Client: The target is the dinitrogenase iron-molybdenum cofactor biosynthesis domain-containing protein from Sulfolobales.

Target sequence: MRIAIPVTNGYVEGPGEALKVQIYEVEGQEYKLIEEYENPALKAMAVRGAHMLKSAIDRGVNAVIVAEMGPPGLRLLQNYKIKAYLAEGLDVKTAIEKFIKGELPELIKPTHEEHHHHHHYY

Starting minibinder: PPVPPTFEEYRAMVREVMRGARAGDSEDNLDLQGRKARREFKRIAIHQRLSAERVARVDAIFDQLMRAINAEAPPEDILALLERLLRV

The two are predicted to dock like this:
């Protein structure tokens, strides 16, 4: 299976913040880096995390491992039936090893709220 | 191998949030920078095996900070919380 990980300095990051995106092929207890590219979120004017996630979708990933996930990003992944897993504070090697062991929590809700400071619906 | 996390880098991230608060940066920017600082602290906590009690105290301050940013609290309230985070 293929997974995407947003990475800076060897740590798992948020999809809107990471310098690089790494794509891994995972099989059994083994994993291999198959691609690393500059995170397209860095060139985005808005919805930066969604740009990273869309680039991963285009590469055929089945899951993502992230340090955080906002509501728009999670909705995007759910639409494509891609699972998100939380690895806050972990380096990439540790995160993948825990993923393989089933020890990373799946994100079914965002880790933070949308930036709404003036919207009220009655 | 990953670059070891440092309190120096963490404090630089906290100071960046302070700069933004003083400059009147948007809620979105302050929220983003605050989450970056919080994530760096968590890396330190794991790498240095900080006590659960210390982590809980710092987490509580970050919770207050993120709520204040989301509520668009006055800059002095946000800055006071950030000054506490410089001393963790």
């Amino acid at each position: 299976m293929r997974i995407a990980i947003p990475v800076t300095n060897g740590y798992v990051e948020g999809p809107g913040e990471a310098l690089k995106v790494q794509i891994y092929e995972v099989e059994g207890q083994e994993y291999k880096l198959i691609e690393e590219y500059e995170n397209p979120a860095l060139k985005a004017m808005a919805v930066r995390g969604a740009h990273m996630l869309k680039s991963a979708i285009d590469r055929g990933v089945n899951a993502v491992i992230v340090a955080e996930m906002g509501p728009p990003g999670l909705r995007l992944l759910q639409n494509y039936k891609i699972k998100a897993y939380l690895a806050e504070g972990l380096d990439v090697k540790t995160a993948i090893e825990k993923f393989i062991k089933g020890e990373l929590p799946e994100l079914i809700k965002p880790t933070h709220e949308e930036h709404h400071h003036h919207h009220h619906y009655y | 191998p990953p670059v070891p996390p440092t309190f120096e880098e963490y404090r630089a991230m906290v100071r960046e949030v302070m700069r933004g608060a003083r400059a009147g940066d948007s809620e979105d920017n302050l929220d983003l920078q605050g989450r970056k600082a919080r994530r760096e602290f968590k890396r330190i906590a794991i790498h240095q095996r900080l006590s659960a009690e210390r982590v809980a105290r710092v987490d509580a301050i970050f919770d207050q900070l993120m709520r204040a940013i989301n509520a668009e609290a006055p800059p002095e309230d946000i800055l006071a919380l950030l000054e506490r985070l410089l001393r963790v």

Consultant: All structures here are computed, so every effect on binding is a prediction rather than a measurement.

Client: The first candidate is E27D, in the binder's second helix. How does it compare with the start?

Consultant: Predicted binding is about the same. E27 only grazes the target's H115 and H116, and aspartate, with the same charge on a shorter side chain, makes no lasting contact. There seems to be little to lose. The starting design remains the template, the best design so far, on which each candidate is built.

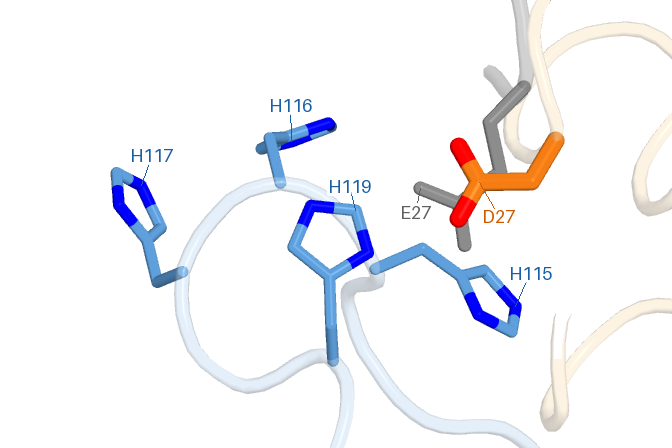
E27D near target H115, H116, H117 and H119, with the old side chain gray, the new one orange and target residues blue. Each close-up shows one of several predicted models, with close polar atoms joined by dashes; the discussion ignores those that don't recur across predictions.

Client: What about K42F, farther along that helix?

Consultant: It is a poorer predicted binder. K42 lies against the target's E88 and forms a salt bridge with it, whereas the mutant cannot be placed reliably. A phenyl ring has no charge to offer a carboxylate, which probably explains the loss. The template keeps K42.

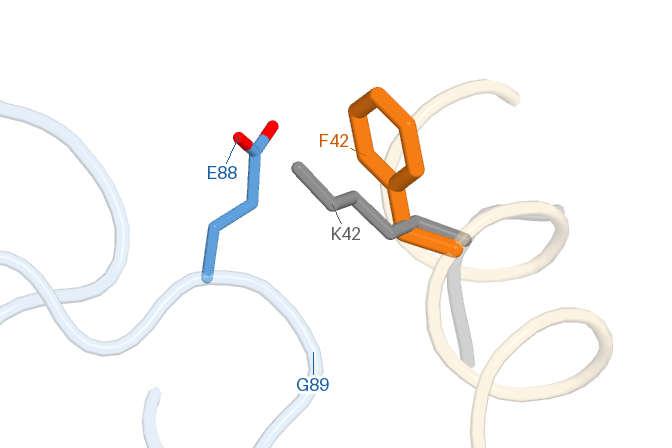
K42F beside target E88 and G89.

Client: And E27P?

Consultant: That makes a better predicted binder and becomes the template. Proline rests against the target's H115, which glutamate only brushed, although the binder's D31 loses its hydrogen bond to that histidine. Proline is often comfortable near the start of a helix, and its rigid ring may give H115 a steadier surface.

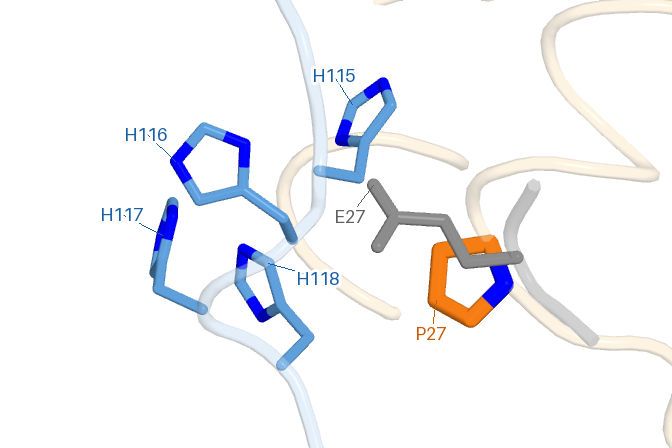
E27P with target H115 through H118.

Client: What does E72A do, in a binder loop?

Consultant: It leaves predicted binding essentially level. Neither glutamate nor alanine holds a contact with the target there. The binder's P27 also slips away from target H115 at no evident cost, so that contact may not be the whole reason for proline's benefit. E72 stays.

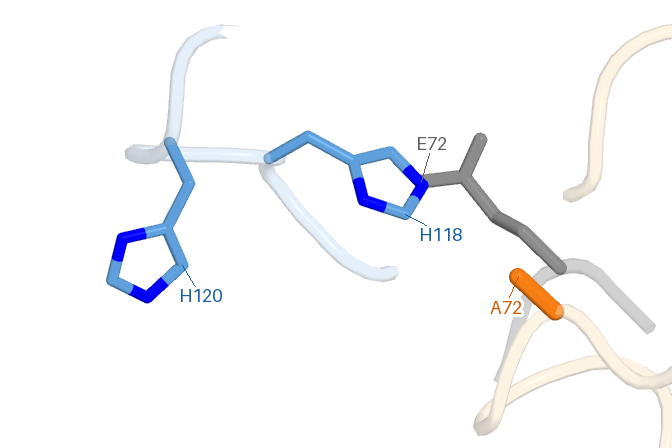
E72A with target H118 and H120.

Client: Back in helix 2, how does R35Y fare?

Consultant: This candidate is a far poorer predicted binder. R35 sits against the target's E68 and H112, with a salt bridge to the first and a hydrogen bond to the second. With tyrosine, no dependable bound arrangement emerges. Tyrosine can pack and donate a hydrogen bond, so the missing positive charge is a likely cause.

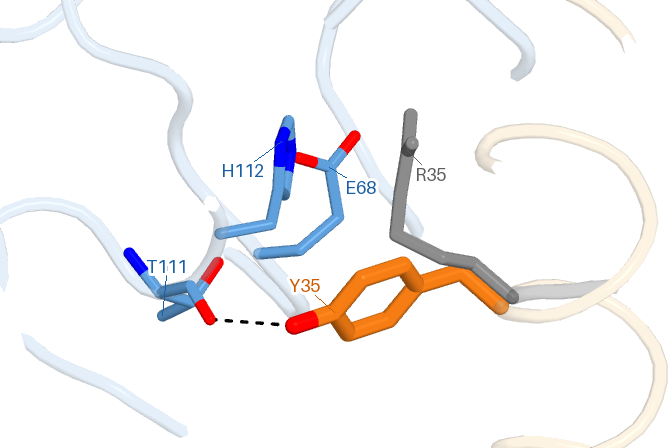
R35Y beside target E68, T111 and H112.

Client: Suppose the same helix takes D28L+K36H.

Consultant: The result is a much poorer predicted binder. In the template, D28 touches the target's H115 and hydrogen bonds to its backbone, while K36 just reaches target E17. The mutant's placement is too uncertain to assign new contacts. Leucine's side chain cannot make that hydrogen bond, and histidine is shorter than lysine and mostly neutral, but either mutation could be responsible.

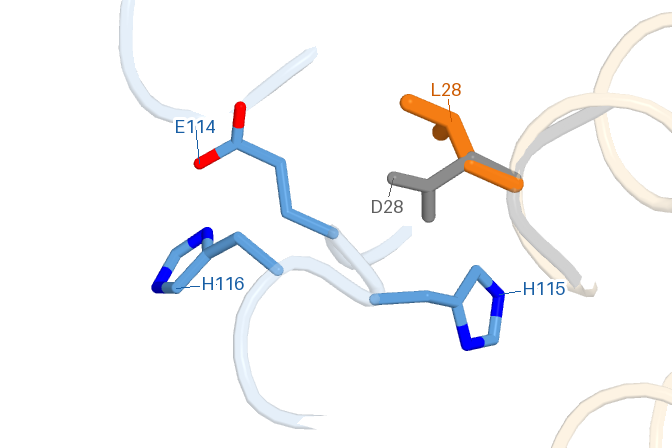
D28L, overlaid on the earlier design's pose, near target E114, H115 and H116.

Client: What happens with R39K?

Consultant: It gives a poorer predicted binder, so the template stands. From helix 2, R39 forms salt bridges with the target's E13 and E68, and the lysine version has no trustworthy pose. Positive charge alone is evidently insufficient here. Arginine's broad guanidinium group may span those glutamates in a way lysine's amine cannot.

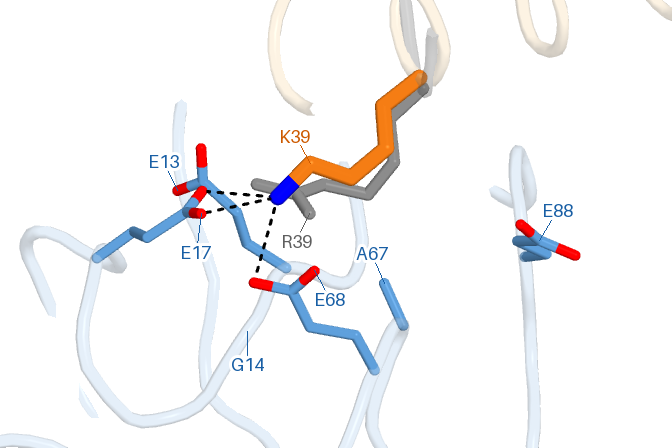
R39K among target residues including E13, E17, E68 and E88.

Client: How about L32R+R39L, both in helix 2?

Consultant: Together they make a better predicted binder, and both enter the template. L32 simply lay against the target's E17, while R32 keeps that contact and adds a salt bridge. L39 gives up arginine's bridges to target E13 and E68 and settles against A67 and E88 instead. The binder's R35 loses its packing against E68 but keeps the salt bridge.

Plausibly, position 32 gains a charge that suits its neighbor, while leucine at 39 fits the methyl group of A67 and the carbon stem of E88. Since the mutations arrive together, neither can take the credit alone.

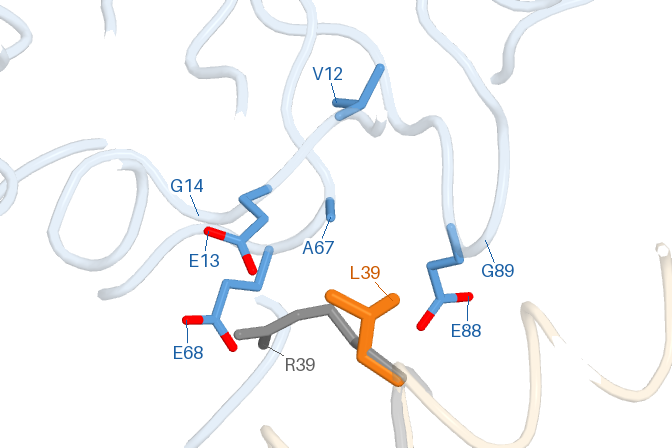
R39L among target residues including E13, A67, E68 and E88.

Client: Near the binder's N terminus, what comes of P2Y?

Consultant: A far poorer predicted binder. This loop proline nestles against the target's G10, Y11 and D91, and with tyrosine the complex has no well-defined arrangement. I infer that the spot suits a compact ring that also restrains the backbone. P2 stays.

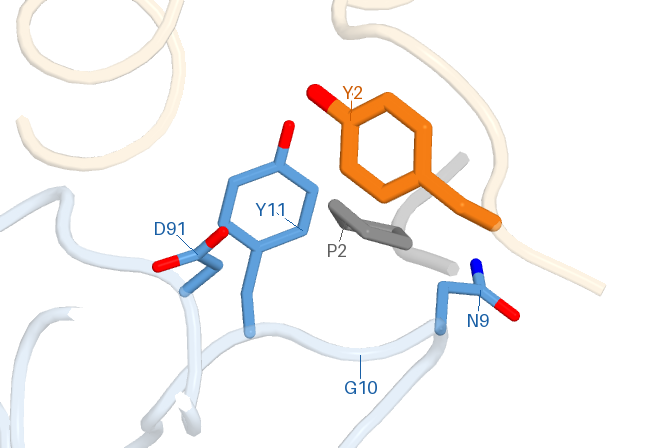
P2Y, overlaid on the earlier design's pose, with target N9, G10, Y11 and D91.

Client: And I46L, in helix 2?

Consultant: It is an equally good predicted binder, more or less. Either side chain covers the target's G89, suggesting that this glycine accepts both hydrophobic shapes. Elsewhere, binder R35 gains a hydrogen bond to target H112 and binder L39 meets target E13, without a net benefit. The template keeps I46.

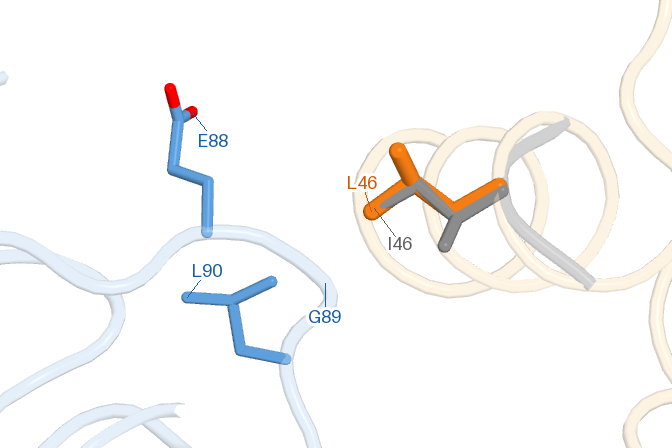
I46L beside target E88, G89 and L90.

Client: What is the effect of R35N?

Consultant: The design becomes a much poorer predicted binder. Arginine pairs with the target's E68 and leans on H112, while the asparagine version cannot be positioned with confidence. Asparagine is polar but short and neutral. Taken with tyrosine, it points to a need for both reach and positive charge.

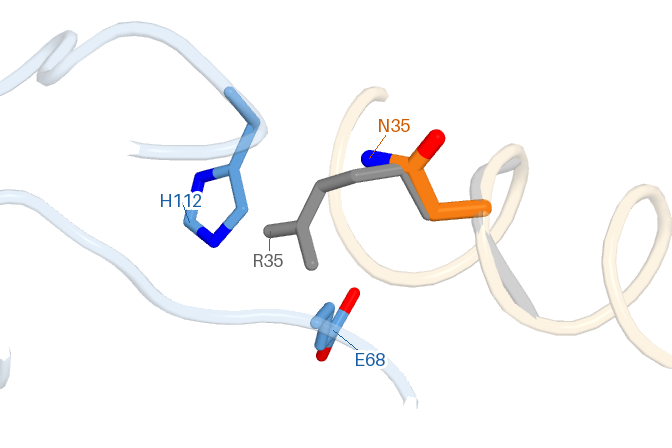
R35N, overlaid on the earlier design's pose, with target E68 and H112.

Client: Where does R32A+H47Q land?

Consultant: Behind the template, as a poorer predicted binder. Alanine loses the packing and salt bridge that R32 makes with the target's E17. Position 47, also in helix 2, has no persistent target contact as histidine or glutamine. That makes R32A the likelier cause, though the pair does not isolate it. Neither is kept.

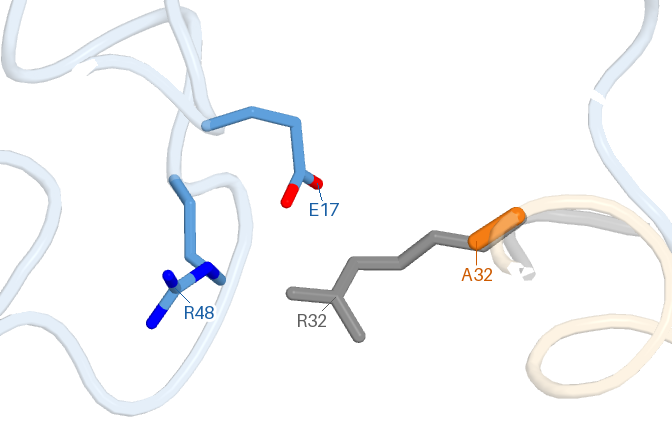
R32A with target E17 and R48.

Client: What about K36Q?

Consultant: It is a better predicted binder and the new template. Lysine only skims the target's E17, whereas glutamine lies against it, one helical turn from the binder's R32. With R32 already supplying a countercharge, a neutral side chain that fits may be worth more than another positive one that hardly engages.

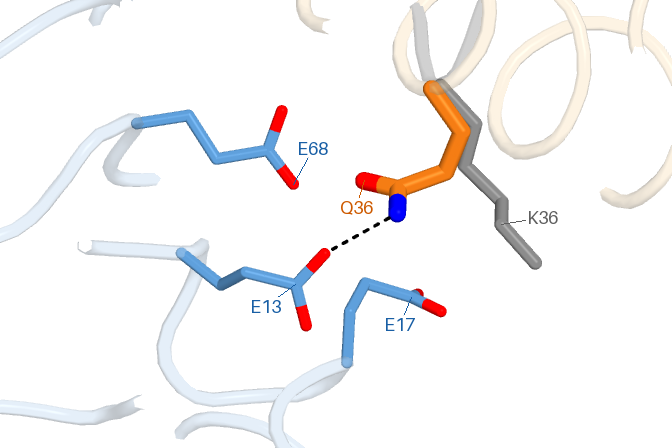
K36Q near target E13, E17 and E68.

Client: How does L39W compare?

Consultant: Tryptophan makes a far poorer predicted binder. Leucine fits against the target's A67 and E88, and its replacement leaves the binding mode unresolved. The large, rigid indole is probably too much for a site that accommodates leucine or a flexible arginine. L39 stays.

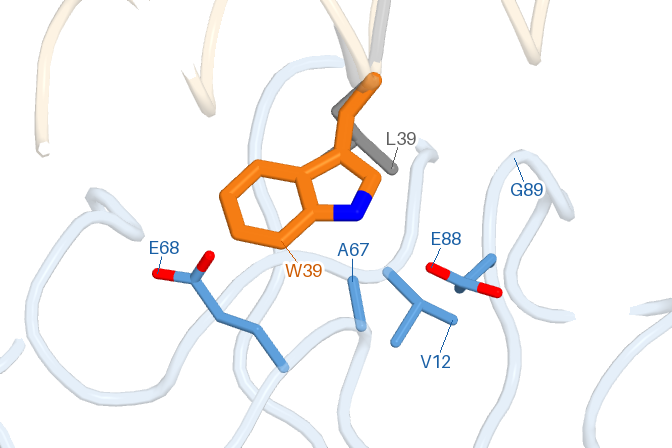
L39W, overlaid on the earlier design's pose, with target V12, A67, E68, E88 and G89.

Client: And P2F, in the N-terminal loop?

Consultant: That is a poorer predicted binder, so proline stays. Phenylalanine reaches the same target residues, G10, Y11 and D91, while the binder's R43 loses its hydrogen bond to the backbone of target V12. Those contacts do not settle the cause. Both aromatic replacements fall short, which fits a preference for proline's small size or stiffness.

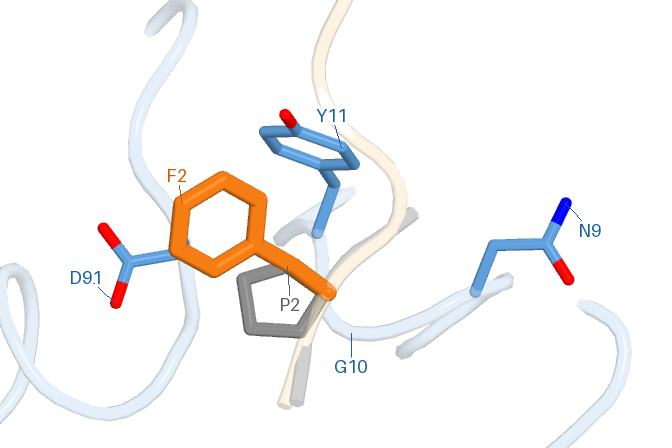
P2F beside target N9, G10, Y11 and D91.

Client: What does V3L+E40Q give?

Consultant: A better predicted binder, and both mutations are carried forward. In the loop, V3 touches the target's N9 and shares a backbone hydrogen bond with it. L3 loses these, keeping only the bond from its backbone to target Y11. Position 40, in helix 2, has no stable target contact before or after.

The contacts do not explain the gain. Removing a negative charge near an acidic surface might help, but the mutations are not separated. Binder R43 again loses its bond to target V12, so that bond appears dispensable.

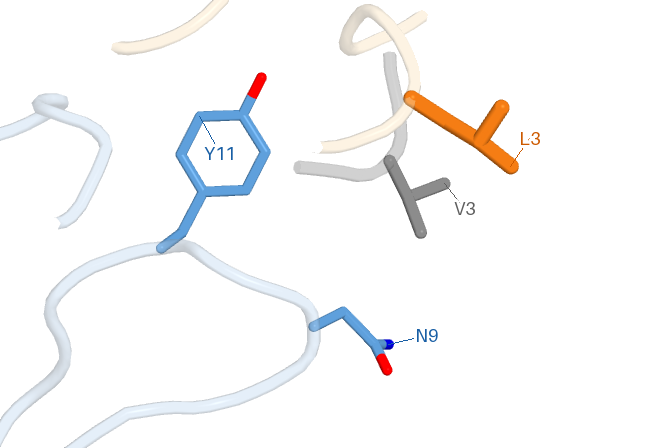
V3L with target N9 and Y11.

Client: How does helix 2 take R35M+Q36M?

Consultant: The pair yields a much poorer predicted binder. M35 still touches the target's H112 but loses arginine's packing and salt bridge with E68. M36 lies against target E17, as glutamine does. The lost charge pair is the leading suspect, in line with the other replacements of R35, although Q36M may contribute.

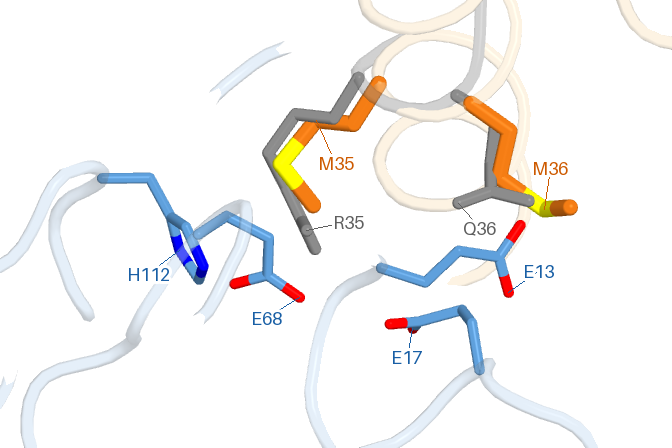
R35M+Q36M with target E13, E17, E68 and H112.

Client: What about R38K, in the same helix?

Consultant: Predicted binding hardly changes. Neither side chain engages the target steadily, and the charge is preserved. The binder's D31 picks up a hydrogen bond to target H115 without a clear advantage, so the template keeps R38.

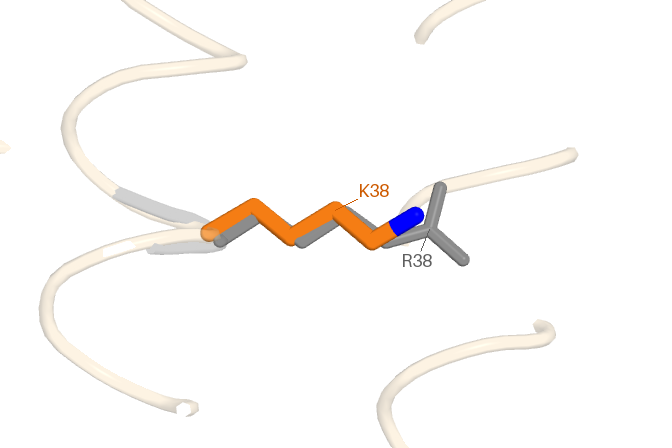
R38K, with no target residue close enough to be drawn.

Client: And P4W, in the N-terminal loop?

Consultant: It is a far poorer predicted binder. P4 makes only glancing contact with the target's Y11, and the tryptophan version finds no convincing placement. So faint a contact hardly explains the drop. Proline may shape the loop for its neighbors, or the indole may lack room.

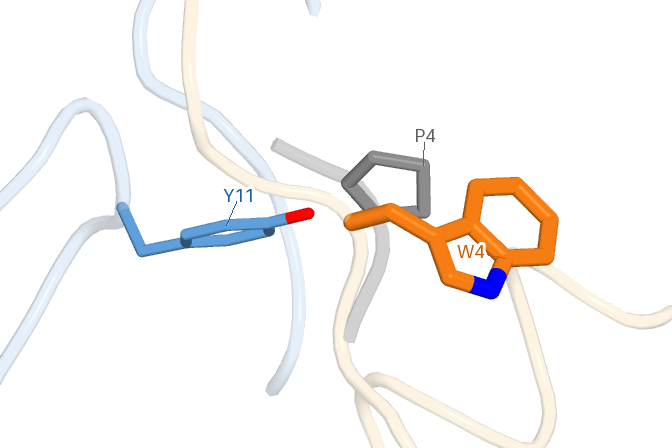
P4W, overlaid on the earlier design's pose, near target Y11.

Client: Which design comes out best overall?

Consultant: The template carrying V3L+E27P+L32R+K36Q+R39L+E40Q. It is a far better predicted binder than the start, and its interface is modeled with confidence.

Final sequence: PPLPPTFEEYRAMVREVMRGARAGDSPDNLDRQGRQARLQFKRIAIHQRLSAERVARVDAIFDQLMRAINAEAPPEDILALLERLLRV

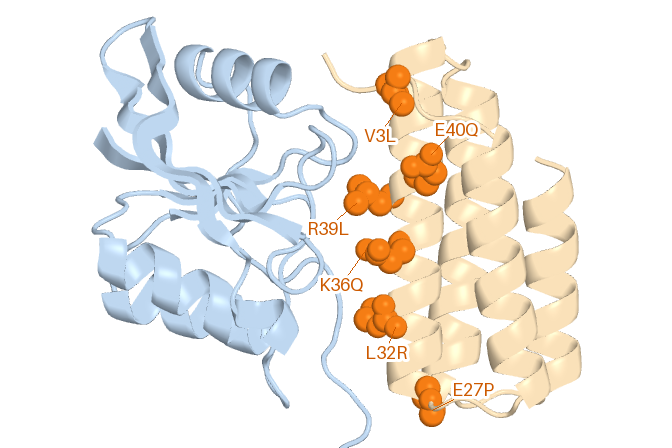
The final complex, with the target pale blue, the binder pale orange and side chains that differ from the start as orange spheres.

Client: What does this target want from a binder?

Consultant: The predictions favor a helix that meets the target's acidic loops with well-placed arginines. The clearest case is binder R35, against target E68 and H112, since every candidate replacing it is a far poorer predicted binder. At target E17, they favor R32 for a salt bridge, with neutral Q36 alongside. Binder R43 pairs with target E13 and touches Y11 and G89, though no mutation probes it. Lysine is preferred over phenylalanine at 42, where it ends up against target E88 and G89 without its original salt bridge.

Medium-sized hydrophobic side chains complete that face: L39, introduced together with R32, against target A67 and E88, and isoleucine or leucine at 46 over G89. In the binder's N-terminal loop, P2 covers target G10, Y11 and D91, while the backbone of L3 bonds to Y11. Proline is also favored at 27, although in the final model it is N70, from helix 3, that touches and hydrogen bonds to target H115.

The predictions disfavor aromatic replacements at binder positions 2, 4, 35, 39 and 42, neutral residues at 35, lysine in place of arginine at 39, and the pairs D28L+K36H and R32A+H47Q.